Tuning a nanobody against peptide deformylase

The starting design is a nanobody that rests on peptide deformylase from the Parcubacteria group. Its first two binding loops, CDR1 and CDR2, gather around an aspartate in a target loop, while CDR3 stretches across a neighbouring mix of acidic and hydrophobic residues.

The target sequence is: MEIKFYPDPILRVKTKPIKNINPEIKKIISKMSEIMQQKDGAGLAGPQVGITQQIFLADDGSGLKIFINPKIIWRSDKQTVIEEGCLSFPGIFLEIKRPKEIKIKFTNEKGEEKEIQADGLLARIIQHEYDHLQGVLFIDRVGLFEKLKIRKKLESLEKVFKPSV

The starting nanobody is: QVQLVESGGGLVQAGGSLRLSCAASGFTSSLNFMGWYRQAPGKEREFVAAININRGNTYYADSVKGRFTISRDNAKNTVYLQMNSLKPEDTAVYYCAVFPRWFLRRIGEYGYWGQGTQVTVSS

Here is the predicted structure of the unmutated complex.
């Protein structure tokens, strides 16, 4: 299990729901957790490690949380701007505007259905990782001016990670 | 609650070395990183280096890679910045910070700052 880097097309797939939390899913969670911790990531979504199922991990510093089949059901009108990085985009950081608070339904690693309201860093991490499950990348969330600032960095990643054609 | 005390700044000739220290107290287990930021006159505060205080992973700004080394003494709750091959453009106030996650290079309200220590590099 390895991190997939932009522009790998797997980062653009729409994920499928997890029907059963079986030993294979628990093994996937364990491997994802190890990678996230080793890379000092605040979150990690399935597509970033080649898993096309609806799962992501998040840890705002208060402990690891596991989100299976998540659905954001409410977003605050109030917005905030936070600088985001991404393990699939080494060296790229962008200021991203998103809802300050959210409500999310999900299944945890024990198969329990949960609903929480999140704010602060946790809400930011969840929204970033939730986008990955929809094939949405944080570079999609900025305007042309911000894209121009990172244009050469994106081109460098394409040269390093894009397969030869 | 969170207290950060920097020391080790001073005046040094270009090519010289300094070692900064930051002693920390009162922070919680949710604050997993310590780092150094710097601010030159008329410029925005910029990231210099950070360390995961539990795992030891280190991160550096491109401008200091190969010249600066961050380290931690767990027994003393102290983080050090060894600055070698100093250049006049390294002149700044250096701030120690503690914060929850690495992706917060501009940590804003999510972290804590020391008072800063002046580093001046003469040509």
């Amino acid at each position: 299990m390895e991190i997939k880097f932009y522009p790998d097309p797997i980062l653009r797939v729409k994920t499928k729901p997890i029907k059963n939390i079986n030993p294979e899913i628990k093994k996937i969670i364990s491997k994802m957790s190890e990678i996230m911790q080793q890379k000092d990531g605040a979150g990690l979504a399935g597509p970033q490690v080649g898993i096309t199922q609806q799962i992501f991990l998040a840890d705002d510093g208060s402990g690891l949380k596991i989100f299976i089949n998540p659905k954001i059901i409410w977003r605050s009108d109030k917005q905030t701007v936070i600088e985001e990085g991404c393990l699939s985009f080494p060296g790229i950081f962008l200021e991203i505007k998103r809802p300050k608070e959210i409500k999310i339904k999900f299944t945890n690693e024990k198969g329990e259905e949960k609903e929480i309201q999140a704010d602060g860093l946790l809400a930011r991490i969840i929204q970033h990782e939730y986008d990955h499950l929809q094939g949405v990348l944080f570079i999609d969330r900025v305007g042309l001016f911000e894209k121009l600032k990172i244009r050469k960095k994106l081109e460098s990643l394409e040269k390093v990670f894009k397969p030869s054609v | 609650q969170v207290q950060l005390v920097e020391s080790g700044g001073g005046l040094v000739q270009a090519g010289g070395s300094l070692r900064l220290s930051c002693a920390a107290s009162g922070f919680t287990s949710s604050l997993n990183f310590m780092g150094w930021y710097r601010q030159a006159p008329g410029k925005e505060r910029e990231f210099v280096a950070a360390i995961n205080i539990n795992r030891g992973n280190t991160y550096y700004a491109d401008s200091v890679k190969g010249r600066f080394t961050i380290s931690r003494d767990n027994a003393k709750n102290t983080v050090y910045l060894q600055m070698n091959s100093l250049k006049p453009e390294d002149t700044a106030v250096y701030y120690c910070a503690v914060f929850p996650r690495w992706f917060l290079r501009r940590i804003g309200e999510y972290g804590y700052w020391g008072q800063g220590t002046q580093v001046t590099v003469s040509s």

Residues are numbered sequentially along each chain, not by an antibody scheme. The aspartate is the target's Asp40: the nanobody's Phe33 lies against it, and Asn52, Asn57 and Tyr59 hydrogen-bond to it. In CDR3, Arg105 and Arg106 form salt bridges with the target's Glu83 and Glu95 respectively, while Pro100 and Tyr110 lean on its Leu121.

All structures and effects here come from comparing computed models, not from measurement. Each round makes a swap or two in the template, the best design so far.

Round 1 swaps phenylalanine 33 to asparagine in CDR1, and predicted affinity decreases. The ring lies against the target's Asp40, and with a small polar amide in its place the nanobody has no reliable placement. Asparagine can donate hydrogen bonds to an aspartate, but that apparently does not make up for the ring.

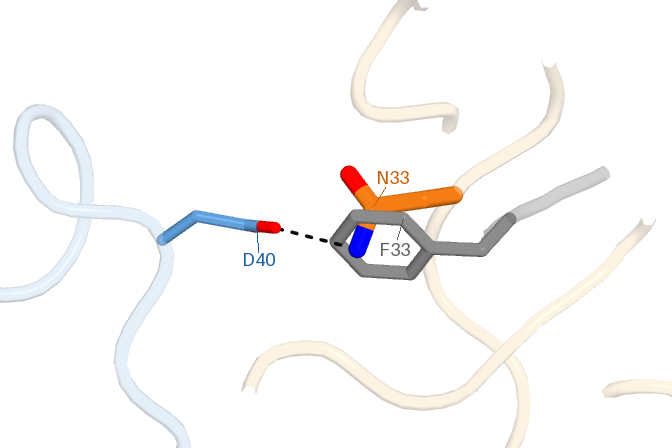
Phenylalanine 33 to asparagine beside the target's Asp40, with the old side chain gray, the new one orange and the target blue. Here and below, any dashes link polar atoms that lie close in one sampled model; some don't hold up in repeat predictions, and the text doesn't count them.

Round 2 makes two CDR3 swaps, arginine 101 to lysine and leucine 104 to glycine. Predicted affinity increases. Arg101 hydrogen-bonds to the target backbone at Gly41 and Asp59, whereas lysine simply rests against Ala42, Asp59 and Asp60. Position 104 only grazes the target before and after.

The notable gain is at the nanobody's Phe103, which now meets the target's Glu84 and Leu121 and forms a backbone-to-backbone hydrogen bond with Gly85. A small, flexible glycine may let its neighbour settle in, though this round cannot separate the two swaps. Both enter the template.

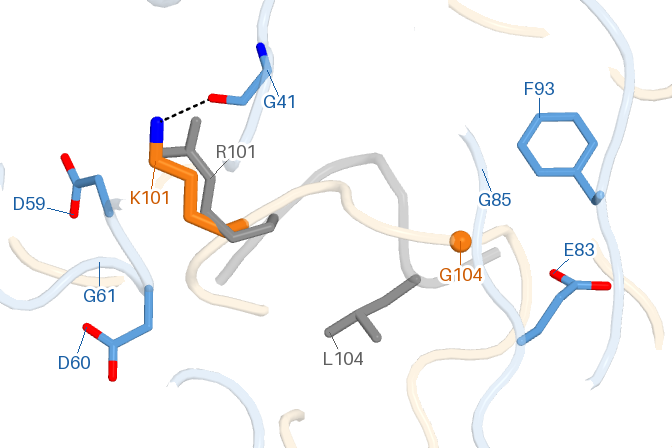
Arginine 101 to lysine and leucine 104 to glycine, with target residues including Gly41, Asp59, Asp60 and Gly85.

In round 3, arginine 105 to lysine is expected to hurt badly. This CDR3 arginine lies on the target's Phe93 and has a backbone hydrogen bond to Glu83, but the lysine variant finds no convincing fit. The charge is unchanged, so arginine's reach or its flat guanidinium group, well suited to an aromatic face, probably matters.

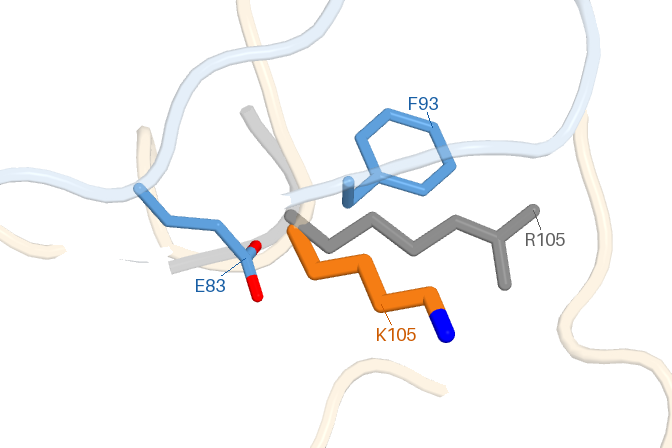
Arginine 105 to lysine near the target's Glu83 and Phe93.

Round 4 changes phenylalanine 103 to proline, and predicted affinity decreases sharply. The ring sits in a pocket formed by the target's Ala42, Glu84, Leu121, Arg124, Ile125 and His128. Proline is much smaller, restricts the backbone and has no amide hydrogen to donate. Any of these could explain why the modelled complex becomes uncertain.

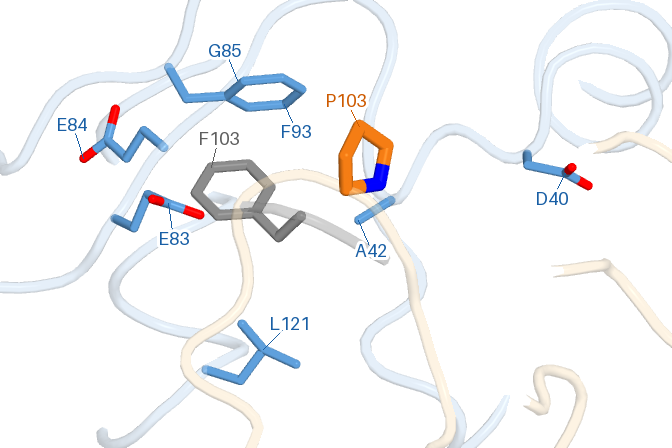
Phenylalanine 103 to proline among target residues including Ala42, Glu84, Gly85 and Leu121.

Round 5 takes tyrosine 59 to valine in CDR2, with a large decrease in predicted affinity. Tyrosine both touches the target's Asp40 and hydrogen-bonds to it. Valine is short and has no hydroxyl, so it presumably does neither job, and no dependable pose emerges.

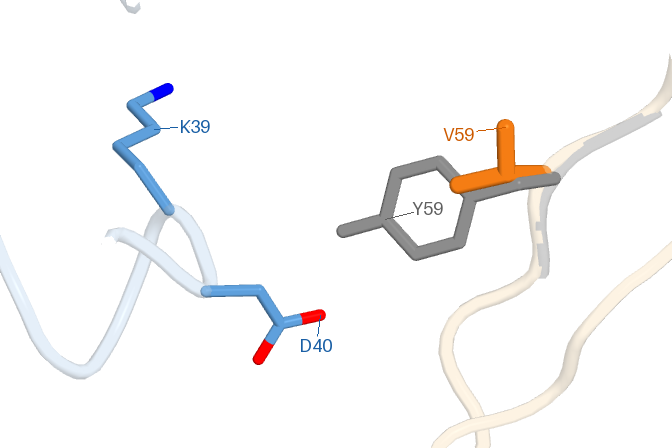
Tyrosine 59 to valine, with the variant laid onto the earlier design's pose beside the target's Lys39 and Asp40.

Asparagine 52 to proline, in round 6, is expected to hurt a great deal. Asn52 is another CDR2 hydrogen-bond partner of the target's Asp40. Proline removes that donor and may bend the loop, which would account for the variant's doubtful placement.

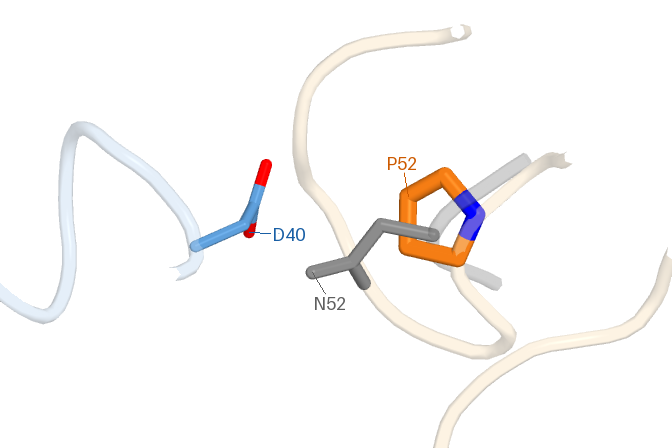
Asparagine 52 to proline next to the target's Asp40.

Round 7 swaps phenylalanine 33 to leucine, and predicted affinity decreases steeply. Leucine is still hydrophobic, yet the nanobody cannot be placed with confidence. Together with round 1, this suggests that the spot beside the target's Asp40 calls for the size and flat shape of a ring.

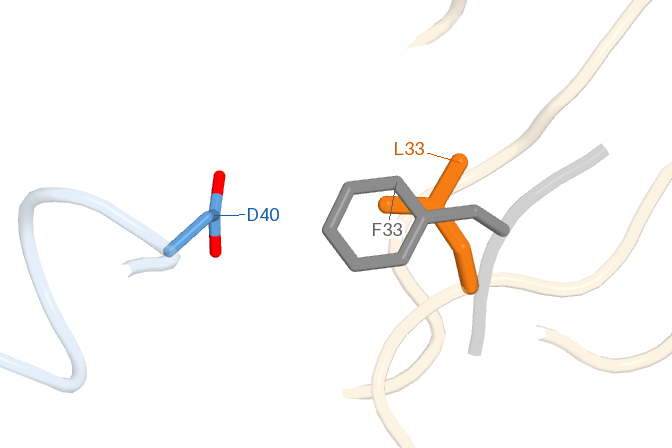
Phenylalanine 33 to leucine next to the target's Asp40.

Round 8 tries phenylalanine 103 to threonine, which is expected to hurt severely. No trustworthy pose remains. Unlike proline, threonine keeps an ordinary backbone that could still bond to the target's Gly85, so the likelier common cause is the loss of the ring from the pocket by Leu121 and Ile125.

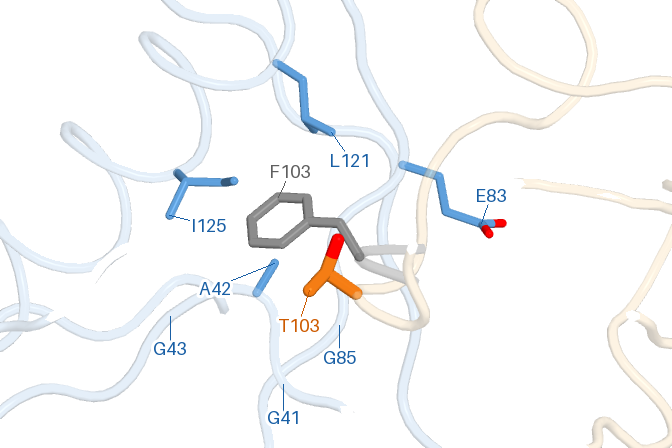
Phenylalanine 103 to threonine among target residues including Ala42, Gly85, Leu121 and Ile125.

In round 9, isoleucine 107 to proline increases predicted affinity. Neither residue keeps a steady hold on the target, so contacts do not explain the result. Proline may stiffen CDR3 in a useful shape, lowering the cost of ordering the loop. Pro107 joins the template.

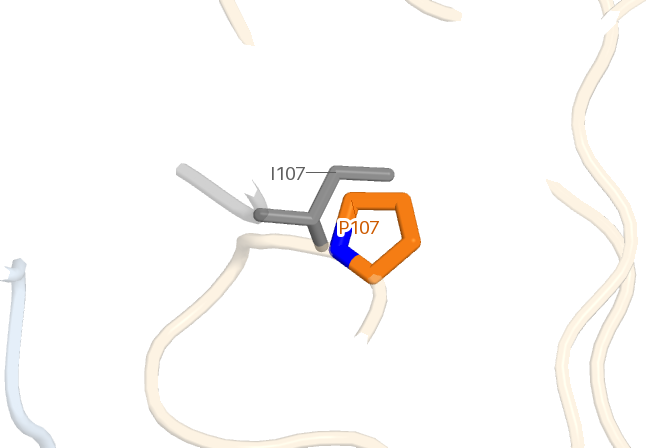
Isoleucine 107 to proline, with no target residue close enough to draw.

Round 10 pairs phenylalanine 33 to isoleucine with phenylalanine 103 to proline. Predicted affinity decreases greatly. The ring against the target's Asp40 and the ring in its pocket are both gone, and the docking is unresolved. Since Pro103 was already very costly alone, this says little about isoleucine.

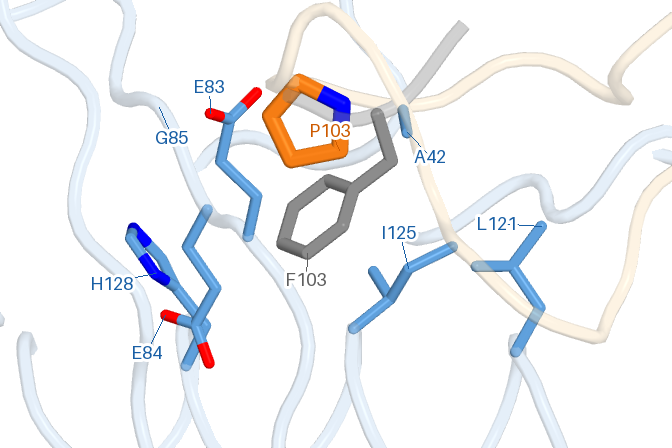
Phenylalanine 103 to proline, with target residues including Ala42, Leu121, Ile125 and His128.

Round 11 changes glycine 111 to alanine, and the swap is expected to help. This CDR3 position makes no lasting target contact either way. Elsewhere, Lys101 loses a salt bridge it has in the template with the target's Asp59, Arg105 loses its backbone hydrogen bond to Glu83, and the nanobody's Glu109 approaches the like-charged Asp119.

Those changes look unfavorable and do not account for the gain. Alanine allows fewer backbone shapes than glycine, so it may steady the base of the loop. The template now carries Lys101, Gly104, Pro107 and Ala111.

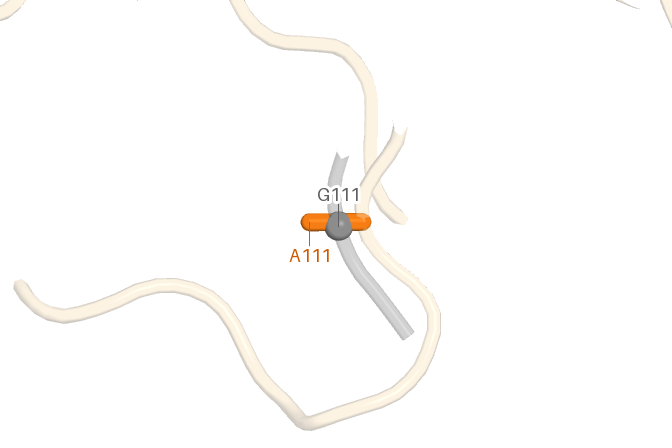
Glycine 111 to alanine, with no target residue near enough to show.

Round 12 combines threonine 28 to aspartate in CDR1 with lysine 101 to arginine, and predicted affinity decreases markedly. Position 28 has no stable contact in either form. Arginine gains a salt bridge and a hydrogen bond with the target's Asp59, but gives up lysine's hydrogen bond to the Gly41 backbone. Both it and the nanobody's Pro100 lose touch with the target's Gly61.

Lysine may fit this loop better, or the added aspartate may be unwelcome near an acidic surface. The blame cannot be assigned to either swap alone.

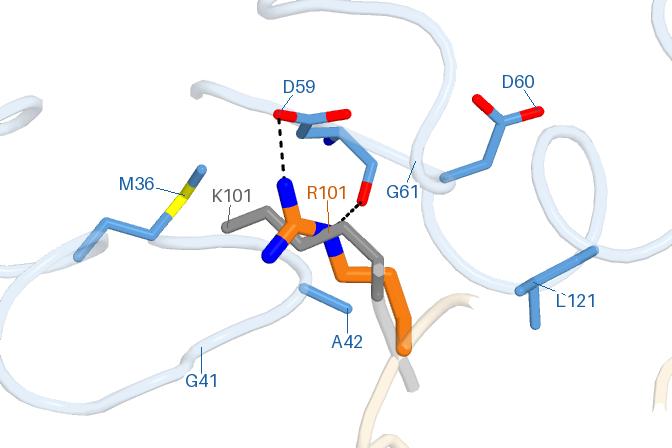
Lysine 101 to arginine, with target residues including Gly41, Asp59, Asp60 and Gly61.

Round 13 swaps tyrosine 110 to valine in CDR3, which is expected to hurt substantially. In the current template, the tyrosine lies along the target's Asp60, Gly61 and Ser62, having left its starting place by Leu121. Valine makes no consistent contact, probably because it is too short to reach that loop.

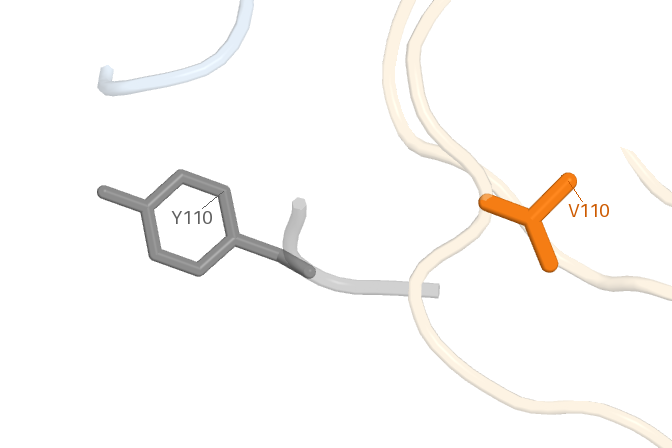
Tyrosine 110 to valine, with the old binder laid onto the new pose and no target residue close enough to draw.

With phenylalanine 103 to leucine in round 14, predicted affinity decreases sharply. Leucine still touches the target's Leu121, Arg124 and Ile125, and restores a backbone bond to Gly85 that the template now lacks. However, it misses Ala42, Glu84 and His128, and the nanobody's Arg105 loses its salt bridge with Glu83. New backbone hydrogen bonds here and elsewhere seem a poor trade for a well-filled pocket.

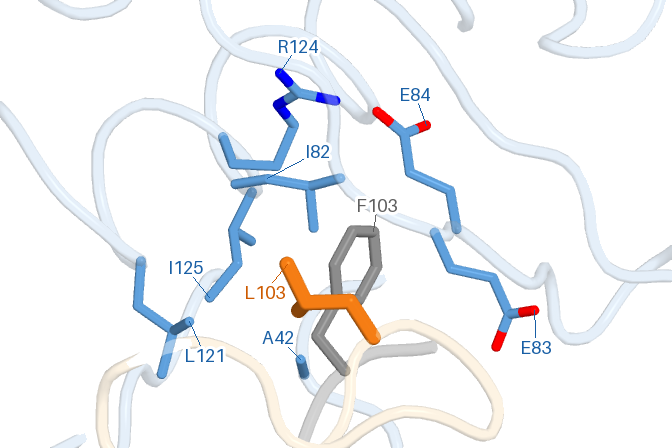
Phenylalanine 103 to leucine among target residues including Ala42, Glu84, Leu121, Arg124 and Ile125.

Round 15 takes arginine 105 to serine and is expected to hurt heavily. Serine hydrogen-bonds to the target's Glu83 and still touches Phe93, but it cannot form the salt bridge. The nanobody's Tyr110 also slips off the target's Asp60. Since lysine fared badly too, the position appears to need arginine's shape, probably along with its charge.

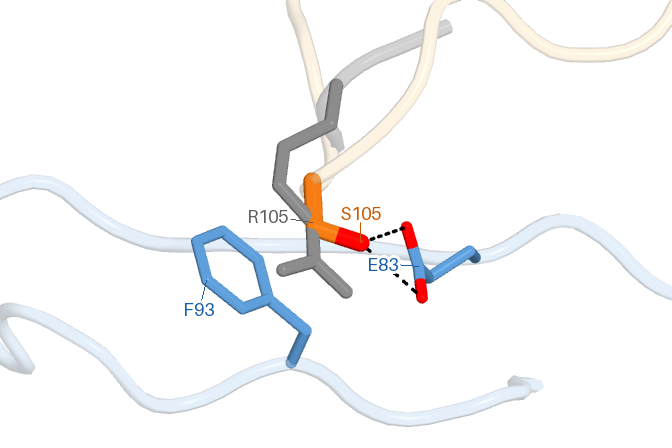
Arginine 105 to serine near the target's Glu83 and Phe93.

Round 16 returns glycine 104 to leucine and proline 107 to isoleucine. The decrease in predicted affinity is large. Leu104 presses on the target's Ile82, position 107 still has no regular contact, and the nanobody shifts. Its Pro100 and Lys101 leave the target's Gly61, and Tyr110 regains Leu121. This fits the idea that glycine and proline shape CDR3, although the glycine's own share is not isolated.

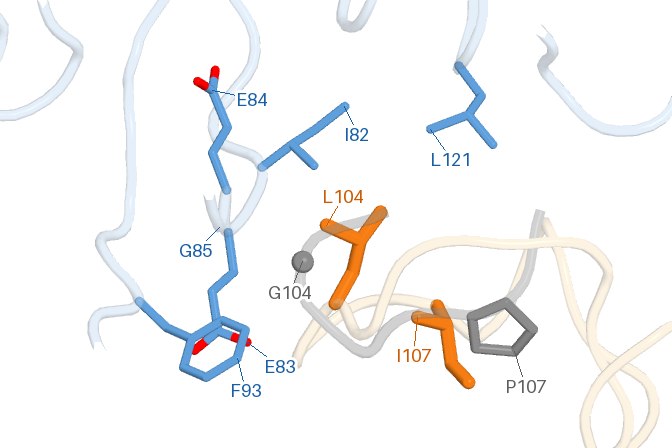
Glycine 104 to leucine and proline 107 to isoleucine, with target residues including Ile82, Glu83, Phe93 and Leu121.

In round 17, asparagine 57 to arginine leaves predicted affinity about the same. The new CDR2 residue keeps the hydrogen bond to the target's Gln38 backbone but lets go of Asp40. Meanwhile, the nanobody's Lys101 trades its bond to Gly41 for a salt bridge with Asp59, and Phe103 regains its bond to Gly85. Gains and losses may cancel, and the template keeps Asn57.

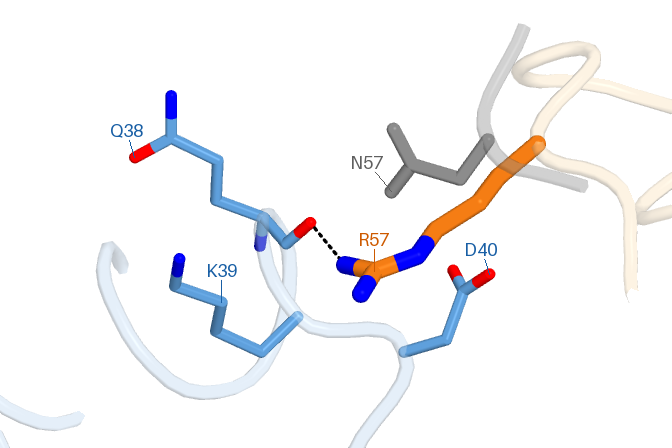
Asparagine 57 to arginine beside the target's Gln38, Lys39 and Asp40.

Round 18 swaps asparagine 52 to aspartate, and predicted affinity decreases dramatically. The side chains are nearly the same size, but a hydrogen-bond donor to the target's Asp40 becomes a negative charge beside it. The nanobody adopts a different pose, most likely because of that repulsion.

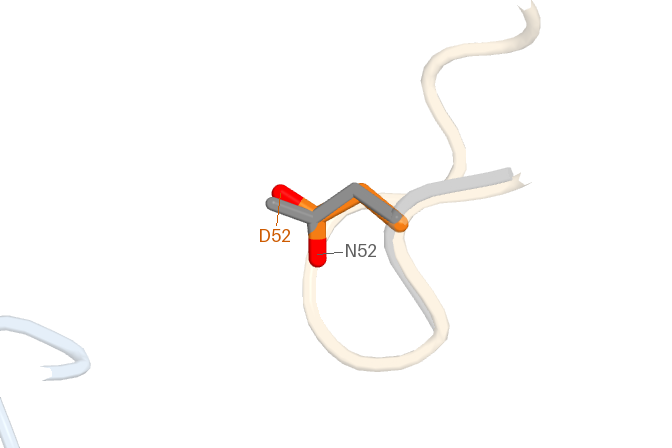
Asparagine 52 to aspartate, with the old binder laid onto the new pose and no target residue near enough to show.

The best design overall is the template from round 11, which carries arginine 101 to lysine, leucine 104 to glycine, isoleucine 107 to proline and glycine 111 to alanine. Its predicted affinity is far higher than the starting design's, though confidence in the modelled interface is only moderate.

Its sequence is: QVQLVESGGGLVQAGGSLRLSCAASGFTSSLNFMGWYRQAPGKEREFVAAININRGNTYYADSVKGRFTISRDNAKNTVYLQMNSLKPEDTAVYYCAVFPKWFGRRPGEYAYWGQGTQVTVSS

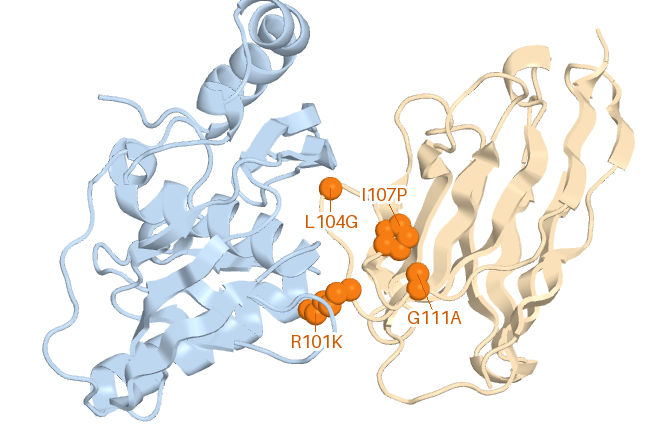
The whole final complex, with the target pale blue, the binder pale orange and the side chains that differ from the start as orange spheres.

Against this target, the predictions favor a binder that surrounds Asp40 with a ring and neutral hydrogen-bond donors: phenylalanine at 33, asparagine at 52 and tyrosine at 59. Position 57 is more forgiving and accepts arginine. In CDR3, they favor phenylalanine at 103 to fill the target's pocket by Leu121, Ile125 and His128, arginine at 105 to meet Glu83 and Phe93, and tyrosine at 110 to cover the loop from Asp60 to Ser62.

They also favor lysine at 101 together with glycine at 104, plus proline at 107 and alanine at 111, the last two probably acting through loop shape. The changes to avoid are shrinking the aromatic residues, replacing Arg105 even with lysine, and putting proline or a negative charge at position 52, next to the target's Asp40.